# Side-chain replacements in a minibinder against a DUF1893 protein

The target is a DUF1893 domain-containing protein from unclassified Candidatus Bathyarchaeota.

Target sequence: MSRHLRELRERGLSLLIYDGEGGRVLYSSEEGGLKPLVEAVEAVGLERLRGCIVVDRVVGRAAALVAVYMGASEVHAVLMSWGAEGVLRRFGVPYSFLVETDYIRGRDGGPCPFEREVSGVEDPGEAYRRVKILFLRFSSR

Starting minibinder, 75 residues: DEREREELIEKIEEIAGSIESQLGQPDPEPTAAERRRYEELRREFERRDRDPAELRRLLRSFVDFLHDVDARFDQ

A model of the two together, with the target as the first chain:
């Protein structure tokens, strides 16, 4: 088990983002789901996130595309989907996981809303825009 | 094999820790049904005579539950 996943567990967090040196936390959240990753982009900004190390409990294809958009240099997950691996491999981003799964499921057992939103999307910038729009819809409820 | 068994136990423990972290979040608060389901999974994992086939089934159950708990946050 990587030191990154150990730190995530010890702090009771769902998301930790480190700077490229790996010693400074740029963002953290106890909240699950994809929303904290969008919030990290908004709160920290792409310039500071460039080269970051993303450690997240659950990484699907949508999260992987956002991580690429952020300029992540590494992604580490407890649970990672096959689609996420495909994205990270395609963009040359080193990654690790403890357990893999076919896709990230939502409440109904099918793909979660964010996974559906980026279905067929290959461009990280487009993926981020769609994810942010969906996040804003959930927030307006 | 003993190596496989140890690896499965470590994976289940880490997935269980992820579930516990998410169930500890007060918003959204876990339902009583979610708490009971986790307690049942935990009891099954803590039984002694666990062979790799049983551990693989348990790992799938824990991962399935992590999906359910994680889905609470994207709604």
């Amino acid at each position: 088990m990587s030191r990154h996943l150990r730190e995530l567990r010890e702090r009771g967090l769902s998301l930790l983002i480190y700077d490229g040196e790996g010693g400074r936390v740029l963002y953290s959240s106890e909240e699950g789901g994809l929303k904290p990753l969008v919030e990290a982009v908004e709160a920290v900004g792409l310039e500071r996130l460039r080269g970051c190390i993303v450690v997240d409990r659950v990484v699907g294809r949508a999260a992987a595309l956002v991580a690429v958009y952020m300029g992540a240099s590494e992604v580490h997950a407890v649970l990672m989907s096959w689609g996420a691996e495909g994205v990270l491999r395609r963009f040359g981003v080193p990654y690790s996981f403890l357990v893999e799964t076919d896709y990230i499921r939502g409440r109904d057992g099918g793909p979660c809303p964010f996974e559906r939103e980026v279905s067929g999307v290959e461009d990280p910038g487009e993926a981020y825009r769609r994810v942010k729009i969906l996040f804003l819809r959930f927030s307006s409820r | 094999d003993e190596r496989e068994r140890e690896e499965l136990i470590e994976k289940i423990e880490e997935i269980a820790g992820s579930i516990e972290s998410q169930l500890g979040q007060p918003d959204p608060e876990p339902t009583a049904a979610e708490r009971r389901r986790y307690e049942e999974l935990r009891r099954e994992f803590e039984r002694r005579d666990r062979d790799p086939a049983e551990l693989r089934r348990l790992l799938r159950s824990f991962v399935d539950f992590l999906h359910d708990v994680d889905a609470r946050f994207d709604q």

The binder meets the target mainly through its first and third helices. Helix 1 lies against target Met1, Val78, Leu98 and Val99 and the basic residues Arg9 and Arg57. Helix 3 and the tail beyond it cover target Val58, Leu79 and Phe114 and the loop segments Glu31–Leu34 and Ile104–Arg107. All structures and effects on binding are computed rather than measured. Each design is made from the current lead, initially the starting sequence.

## Glu14→Arg/Ser21→Gln/His67→Phe/Asp70→Gln

The Glu14→Arg/Ser21→Gln/His67→Phe/Asp70→Gln variant is predicted to bind far worse, and it cannot be placed reliably. The original residues supply a salt bridge to target Arg9 and hydrogen bonds to target Gly12, Arg105 and Gly33, respectively. No single replacement can be blamed.

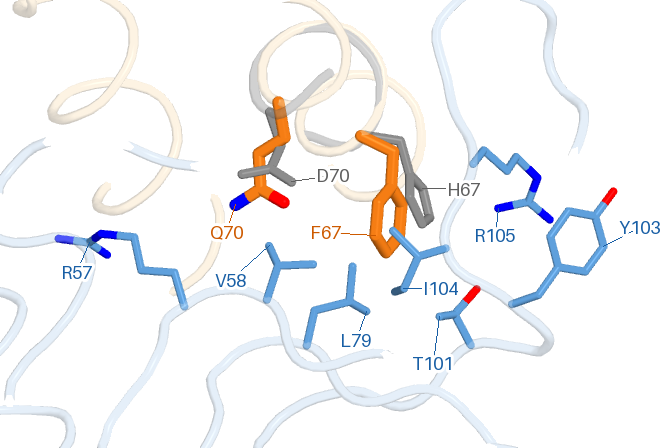
His67→Phe/Asp70→Gln is overlaid on the earlier pose near target Val58, Leu79 and Arg105, with old side chains gray, new ones orange and target residues blue. The close-ups each come from a single predicted structure, whose polar contacts are dashed; the text goes by what most predictions agree on, which may be fewer bonds.

## Asp70→His

The predicted outcome of Asp70→His is a loss of binding. Histidine still touches target Val58 but gives up the hydrogen bond to the Gly33 backbone, and binder Asp74 loses its bond to target Leu34. The bulkier ring probably fits this loop less well.

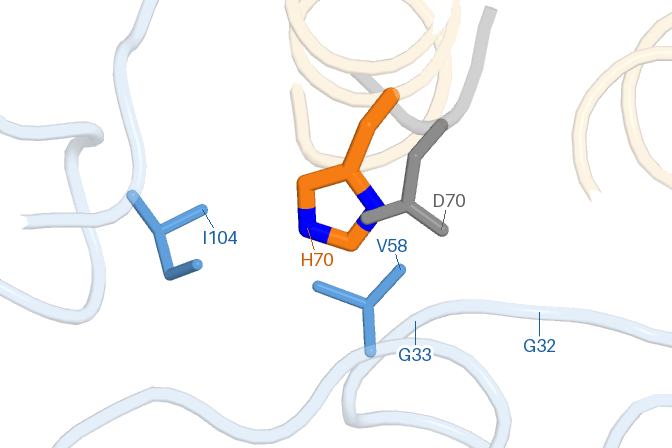
Asp70→His is shown with target Gly32, Gly33 and Val58.

## Ser21→Val

With Ser21→Val introduced, the modelled affinity rises, and this design becomes the current lead. Serine's hydrogen bond to the target Gly12 backbone gives way to packing against Gly12, Leu13 and Arg57. A compact nonpolar contact may be worth more here than a bond for which water competes.

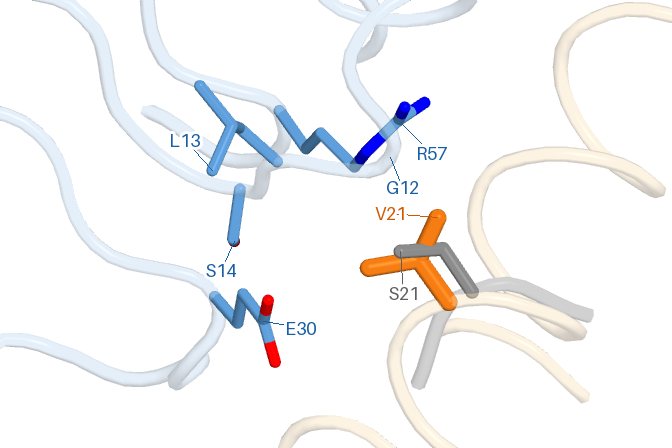
Ser21→Val is shown with target Gly12, Leu13 and Arg57.

## Glu10→Tyr/Lys11→Phe/Ile15→Val/Leu66→Phe

Introducing Glu10→Tyr/Lys11→Phe/Ile15→Val/Leu66→Phe sharply lowers the predicted affinity and leaves no dependable pose. In the lead, Glu10 has no stable contact, Lys11 and Ile15 share target Val99, and Leu66 rests on target Val58 and Leu79. Aromatic rings may crowd these surfaces, but the effects cannot be separated.

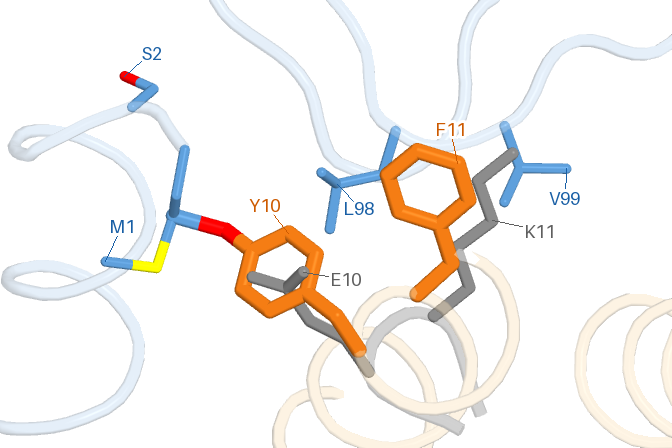
Glu10→Tyr/Lys11→Phe appears beside target Met1, Leu98 and Val99.

## Asp74→Met

The binder is changed by Asp74→Met, and predicted binding is impaired. Aspartate, just beyond helix 3, touches target Gly33 and Phe114 and hydrogen-bonds to the Leu34 backbone. Methionine touches only target Cys112, and binder Asp70 loses its bond to Gly33, suggesting that the neighbouring anchors support each other.

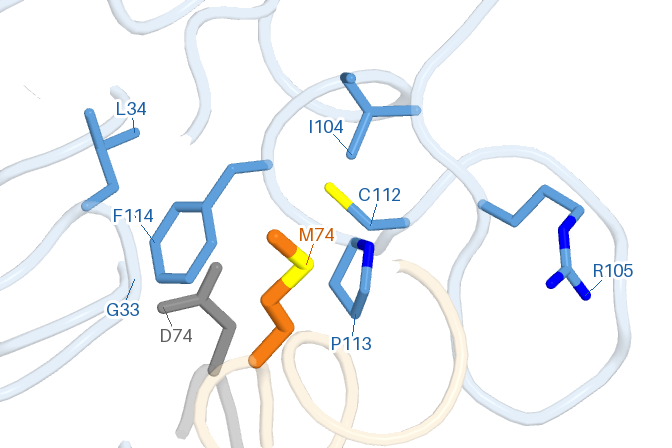
Asp74→Met is shown with target Leu34, Cys112 and Phe114.

## Phe73→Leu

Phe73→Leu is expected to make the binder bind worse. Phenylalanine covers target Glu31 and Gly32, whereas leucine reaches only Gly32. Along helix 3, binder Leu66 loses target Leu79, and binder Asp70 loses Gly33 and Val58. The broad ring plausibly helps seat this end of the helix.

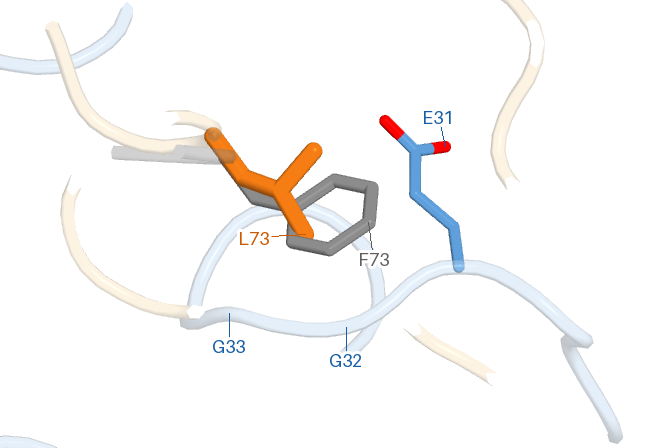
Phe73→Leu appears beside target Glu31, Gly32 and Gly33.

## Lys11→Asp

The Lys11→Asp variant binds far worse in the prediction. This helix 1 position keeps target Leu98 but loses Val99, and binder His67 parts from target Tyr103 and Ile104. Lysine's methylene groups probably suit the hydrophobic patch better than a short carboxylate does.

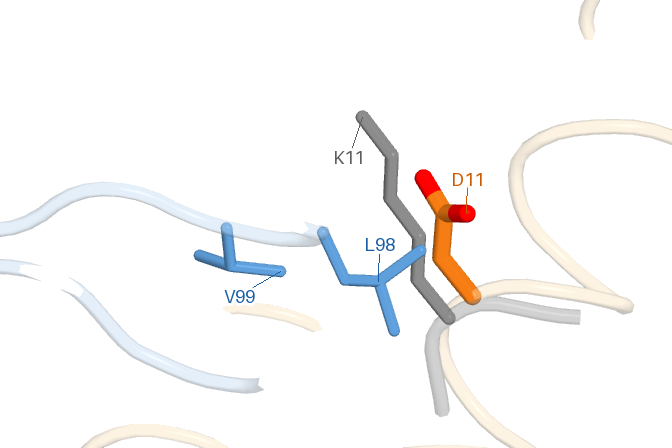
Lys11→Asp is shown with target Leu98 and Val99.

## Asp74→Asn

The computed outcome of Asp74→Asn is a gain in binding, and it joins Val21 in the current lead. Asparagine retains the contacts with target Gly33 and Phe114 and the Leu34 backbone bond, while binder Asp64 loses a salt bridge to target Arg105. These contacts do not explain the gain, although a neutral amide may be cheaper to bury.

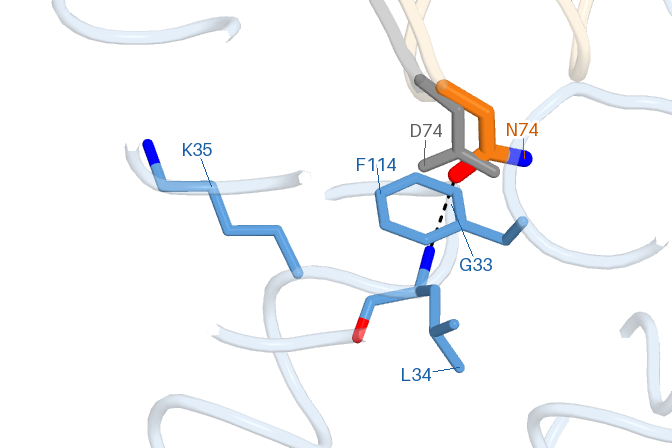
Asp74→Asn is shown with target Gly33, Leu34 and Phe114.

## Glu14→Ile

With Glu14→Ile introduced, the predicted affinity falls steeply. Isoleucine lies against target Met1, Leu5, Arg9 and Leu98 but cannot form glutamate's salt bridge to Arg9. Other contacts rearrange, with binder Lys11 losing target Val99 and binder Ser18 its bond to Arg57. The added packing apparently does not compensate.

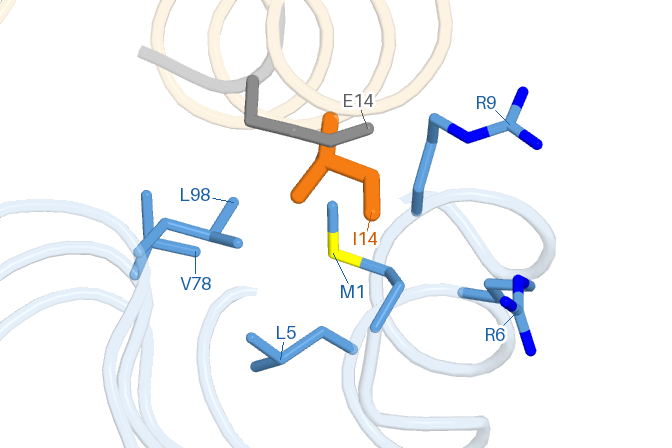
Glu14→Ile appears among target Met1, Leu5, Arg9 and Leu98.

## Lys11→Arg/Gln25→Ile/Asp70→Tyr/Asn74→Ala

Introducing Lys11→Arg/Gln25→Ile/Asp70→Tyr/Asn74→Ala greatly lowers the computed affinity, and the pose becomes uncertain. The lead's Gln25, Asp70 and Asn74 hydrogen-bond to the target backbone at Glu30, Gly33 and Leu34. Replacing them together probably releases that loop, though individual contributions are unresolved.

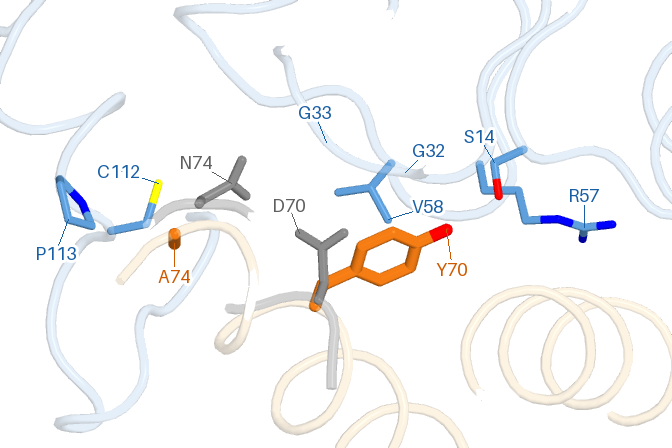
Asp70→Tyr/Asn74→Ala is shown with target Gly33, Val58 and Cys112.

## Glu14→Asp

The binder is changed by Glu14→Asp, and severe impairment of binding is predicted. Aspartate keeps the salt bridge to target Arg9 and the contacts with Met1 and Leu98, yet binder Lys11 loses target Val99 and binder His67 its bond to Tyr103. Charge alone seems insufficient, and the shorter side chain may pull the binder out of position.

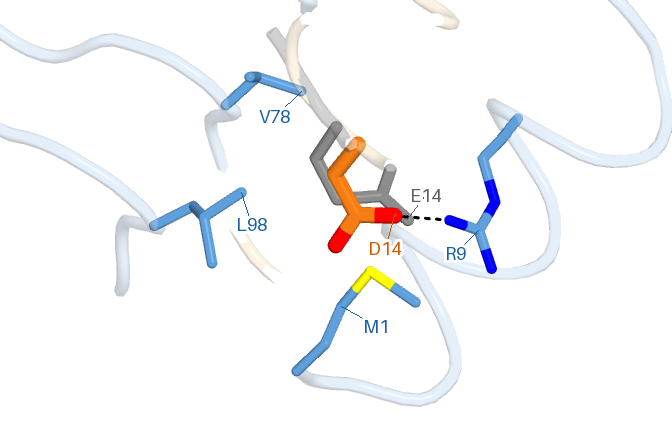
Glu14→Asp is shown with target Met1, Arg9 and Leu98.

## Glu46→Asn

Glu46→Asn makes no real difference to predicted binding and is not carried forward. The position lies on helix 2, where neither residue keeps a lasting contact with the target.

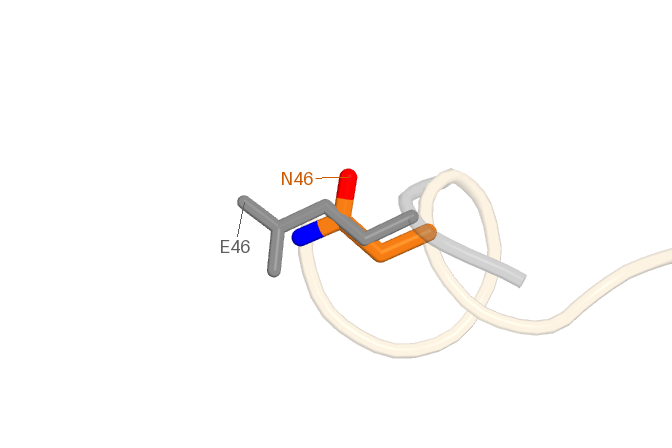
Glu46→Asn is shown with no target residue near enough to draw.

## Asn74→Lys

The Asn74→Lys variant is expected to bind far worse. Lysine touches target Cys112 and Phe114 but loses Gly33 and the Leu34 backbone bond. As with methionine, binder Asp70 also loses its bond to target Gly33, so long side chains seem poorly suited here.

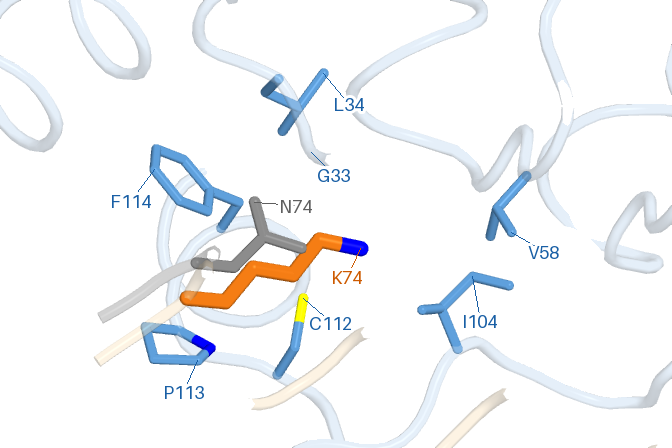
Asn74→Lys appears among target Leu34, Cys112 and Phe114.

## Ser18→Glu

The modelled outcome of Ser18→Glu is a large loss of binding. Serine hydrogen-bonds to target Arg57, whereas glutamate forms salt bridges to both Arg9 and Arg57. However, the pose shifts, binder Glu14 loses its own bridge to Arg9, and binder Lys11 and Val21 lose target Val99 and Gly12. The new ion pairs appear to cost the existing fit.

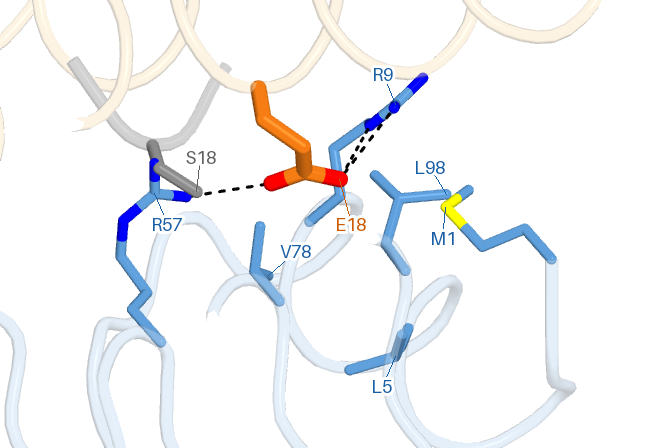
Ser18→Glu is shown with target Arg9, Arg57 and Val78.

## Glu14→Ala/Gln25→Ser/Arg42→Met/Asp70→Lys

With Glu14→Ala/Gln25→Ser/Arg42→Met/Asp70→Lys introduced, the predicted affinity falls. Binder Ala14 only grazes the target, Ser25 loses hold of target Glu30 and Glu31, and Lys70 keeps target Val58 without the Gly33 bond. Position 42 has no stable contact either way. The contacts do not explain why the loss is milder than for single replacements of Glu14.

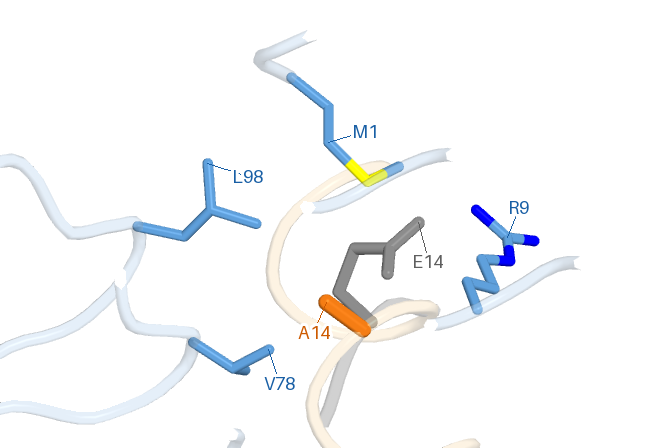
Glu14→Ala is shown with target Arg9, Val78 and Leu98.

## Val21→Ala/Gln25→Ile/Pro52→Val/Phe65→Ala

Introducing Val21→Ala/Gln25→Ile/Pro52→Val/Phe65→Ala lowers the expected affinity drastically, with no trustworthy pose. Alanine offers less surface to target Gly12 and Arg57, and isoleucine cannot reproduce glutamine's bond to target Glu30. Binder Pro52 and Phe65 have no regular target contacts but might support the fold, so the cause remains open.

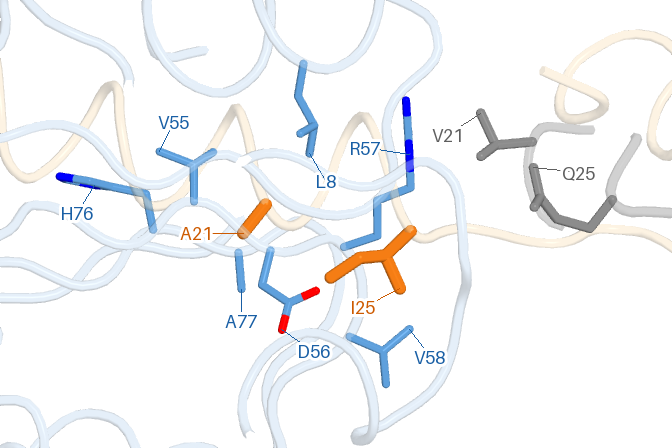
Val21→Ala/Gln25→Ile is overlaid on the earlier pose, with target Asp56, Arg57 and Val58 drawn.

## Glu10→Ile/Lys11→Ile/Glu14→Asp/Gln22→Lys

The binder is changed by Glu10→Ile/Lys11→Ile/Glu14→Asp/Gln22→Lys, and predicted binding is badly impaired. No reliable complex emerges. In the lead, Glu10 and Gln22 merely brush the target, while Lys11 and Glu14 both engage target Leu98. Glu14→Asp is strongly unfavorable alone and may account for much of the loss.

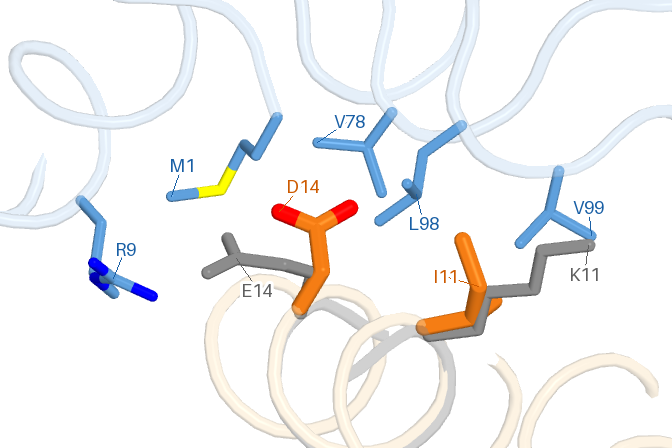
Lys11→Ile/Glu14→Asp is overlaid on the earlier pose beside target Arg9, Leu98 and Val99.

## Val21→Trp

Val21→Trp makes the binder bind far worse in the model. Tryptophan keeps target Arg57 but trades Gly12 for Gly32, while binder Gln25 loses target Glu30 and binder Leu66 loses Val58. The indole is probably too large for the space that valine fills.

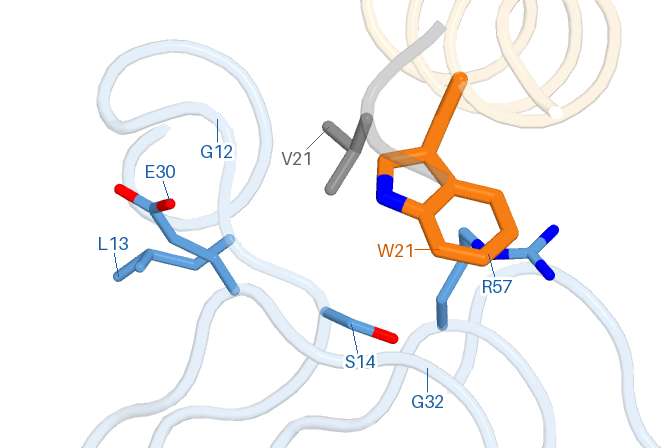
Val21→Trp appears among target Gly12, Glu30, Gly32 and Arg57.

## Lys11→Gln/Gly17→Asp/Ile19→Val/Arg60→Ala

The Lys11→Gln/Gly17→Asp/Ile19→Val/Arg60→Ala variant is predicted to bind better and becomes the current lead. Binder Gln11 keeps target Val99 and hydrogen-bonds to the Leu98 backbone. Where glycine scarcely reaches target Arg57, Asp17 forms salt bridges with both Arg9 and Arg57. Binder Ile15 gains target Val78, while positions 19 and 60 still lack stable contacts. Gln11 and Asp17 are the likeliest contributors, but neither is tested alone.

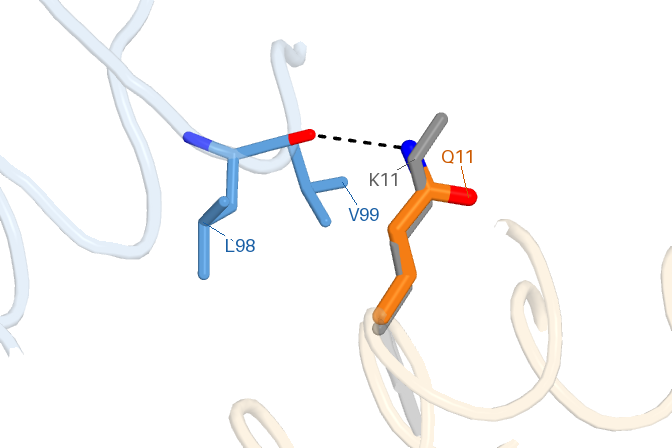
Lys11→Gln is shown with target Leu98 and Val99.

## The resulting design

The best design overall carries Lys11→Gln/Gly17→Asp/Ile19→Val/Ser21→Val/Arg60→Ala/Asp74→Asn. It is predicted to bind far better than the starting sequence, and its interface is modelled with confidence.

Final sequence: DEREREELIEQIEEIADSVEVQLGQPDPEPTAAERRRYEELRREFERRDRDPAELRRLLASFVDFLHDVDARFNQ

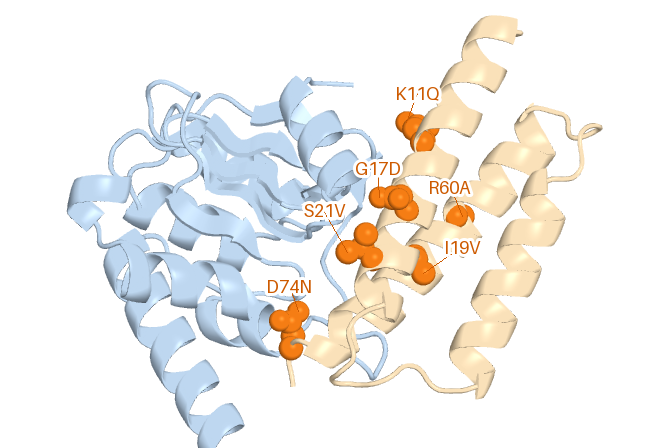
The final complex is shown with the target pale blue, the binder pale orange and side chains that differ from the start as orange spheres.

## What the predictions favor

On binder helix 1, the predictions favor acidic residues of suitable reach opposite target Arg9 and Arg57. Glutamate is preferred at 14, and aspartate at 17 belongs to a favorable combination, whereas 18 does better as a small serine than as another acid. Position 11 suits a side chain long enough to span target Leu98 and Val99, such as lysine or glutamine, with Ile15 packing alongside. Position 21 favors compact, nonpolar valine.

On helix 3 and the tail, the predictions favor short polar residues that bond to the target backbone, with Asp70 meeting Gly33 and Asn74 meeting Leu34. Binder Phe73 lays an aromatic ring on the same loop. Binder Gln25, Val63, Leu66 and His67 add further contacts, although none is varied alone.

The changes to avoid are aspartate at 11 or 14, loss of the acid at 14, long or bulky residues at 18, 21, 70 and 74, and loss of the ring at 73. Across these designs, new contacts tend to improve predicted binding only when the surrounding anchors stay in place.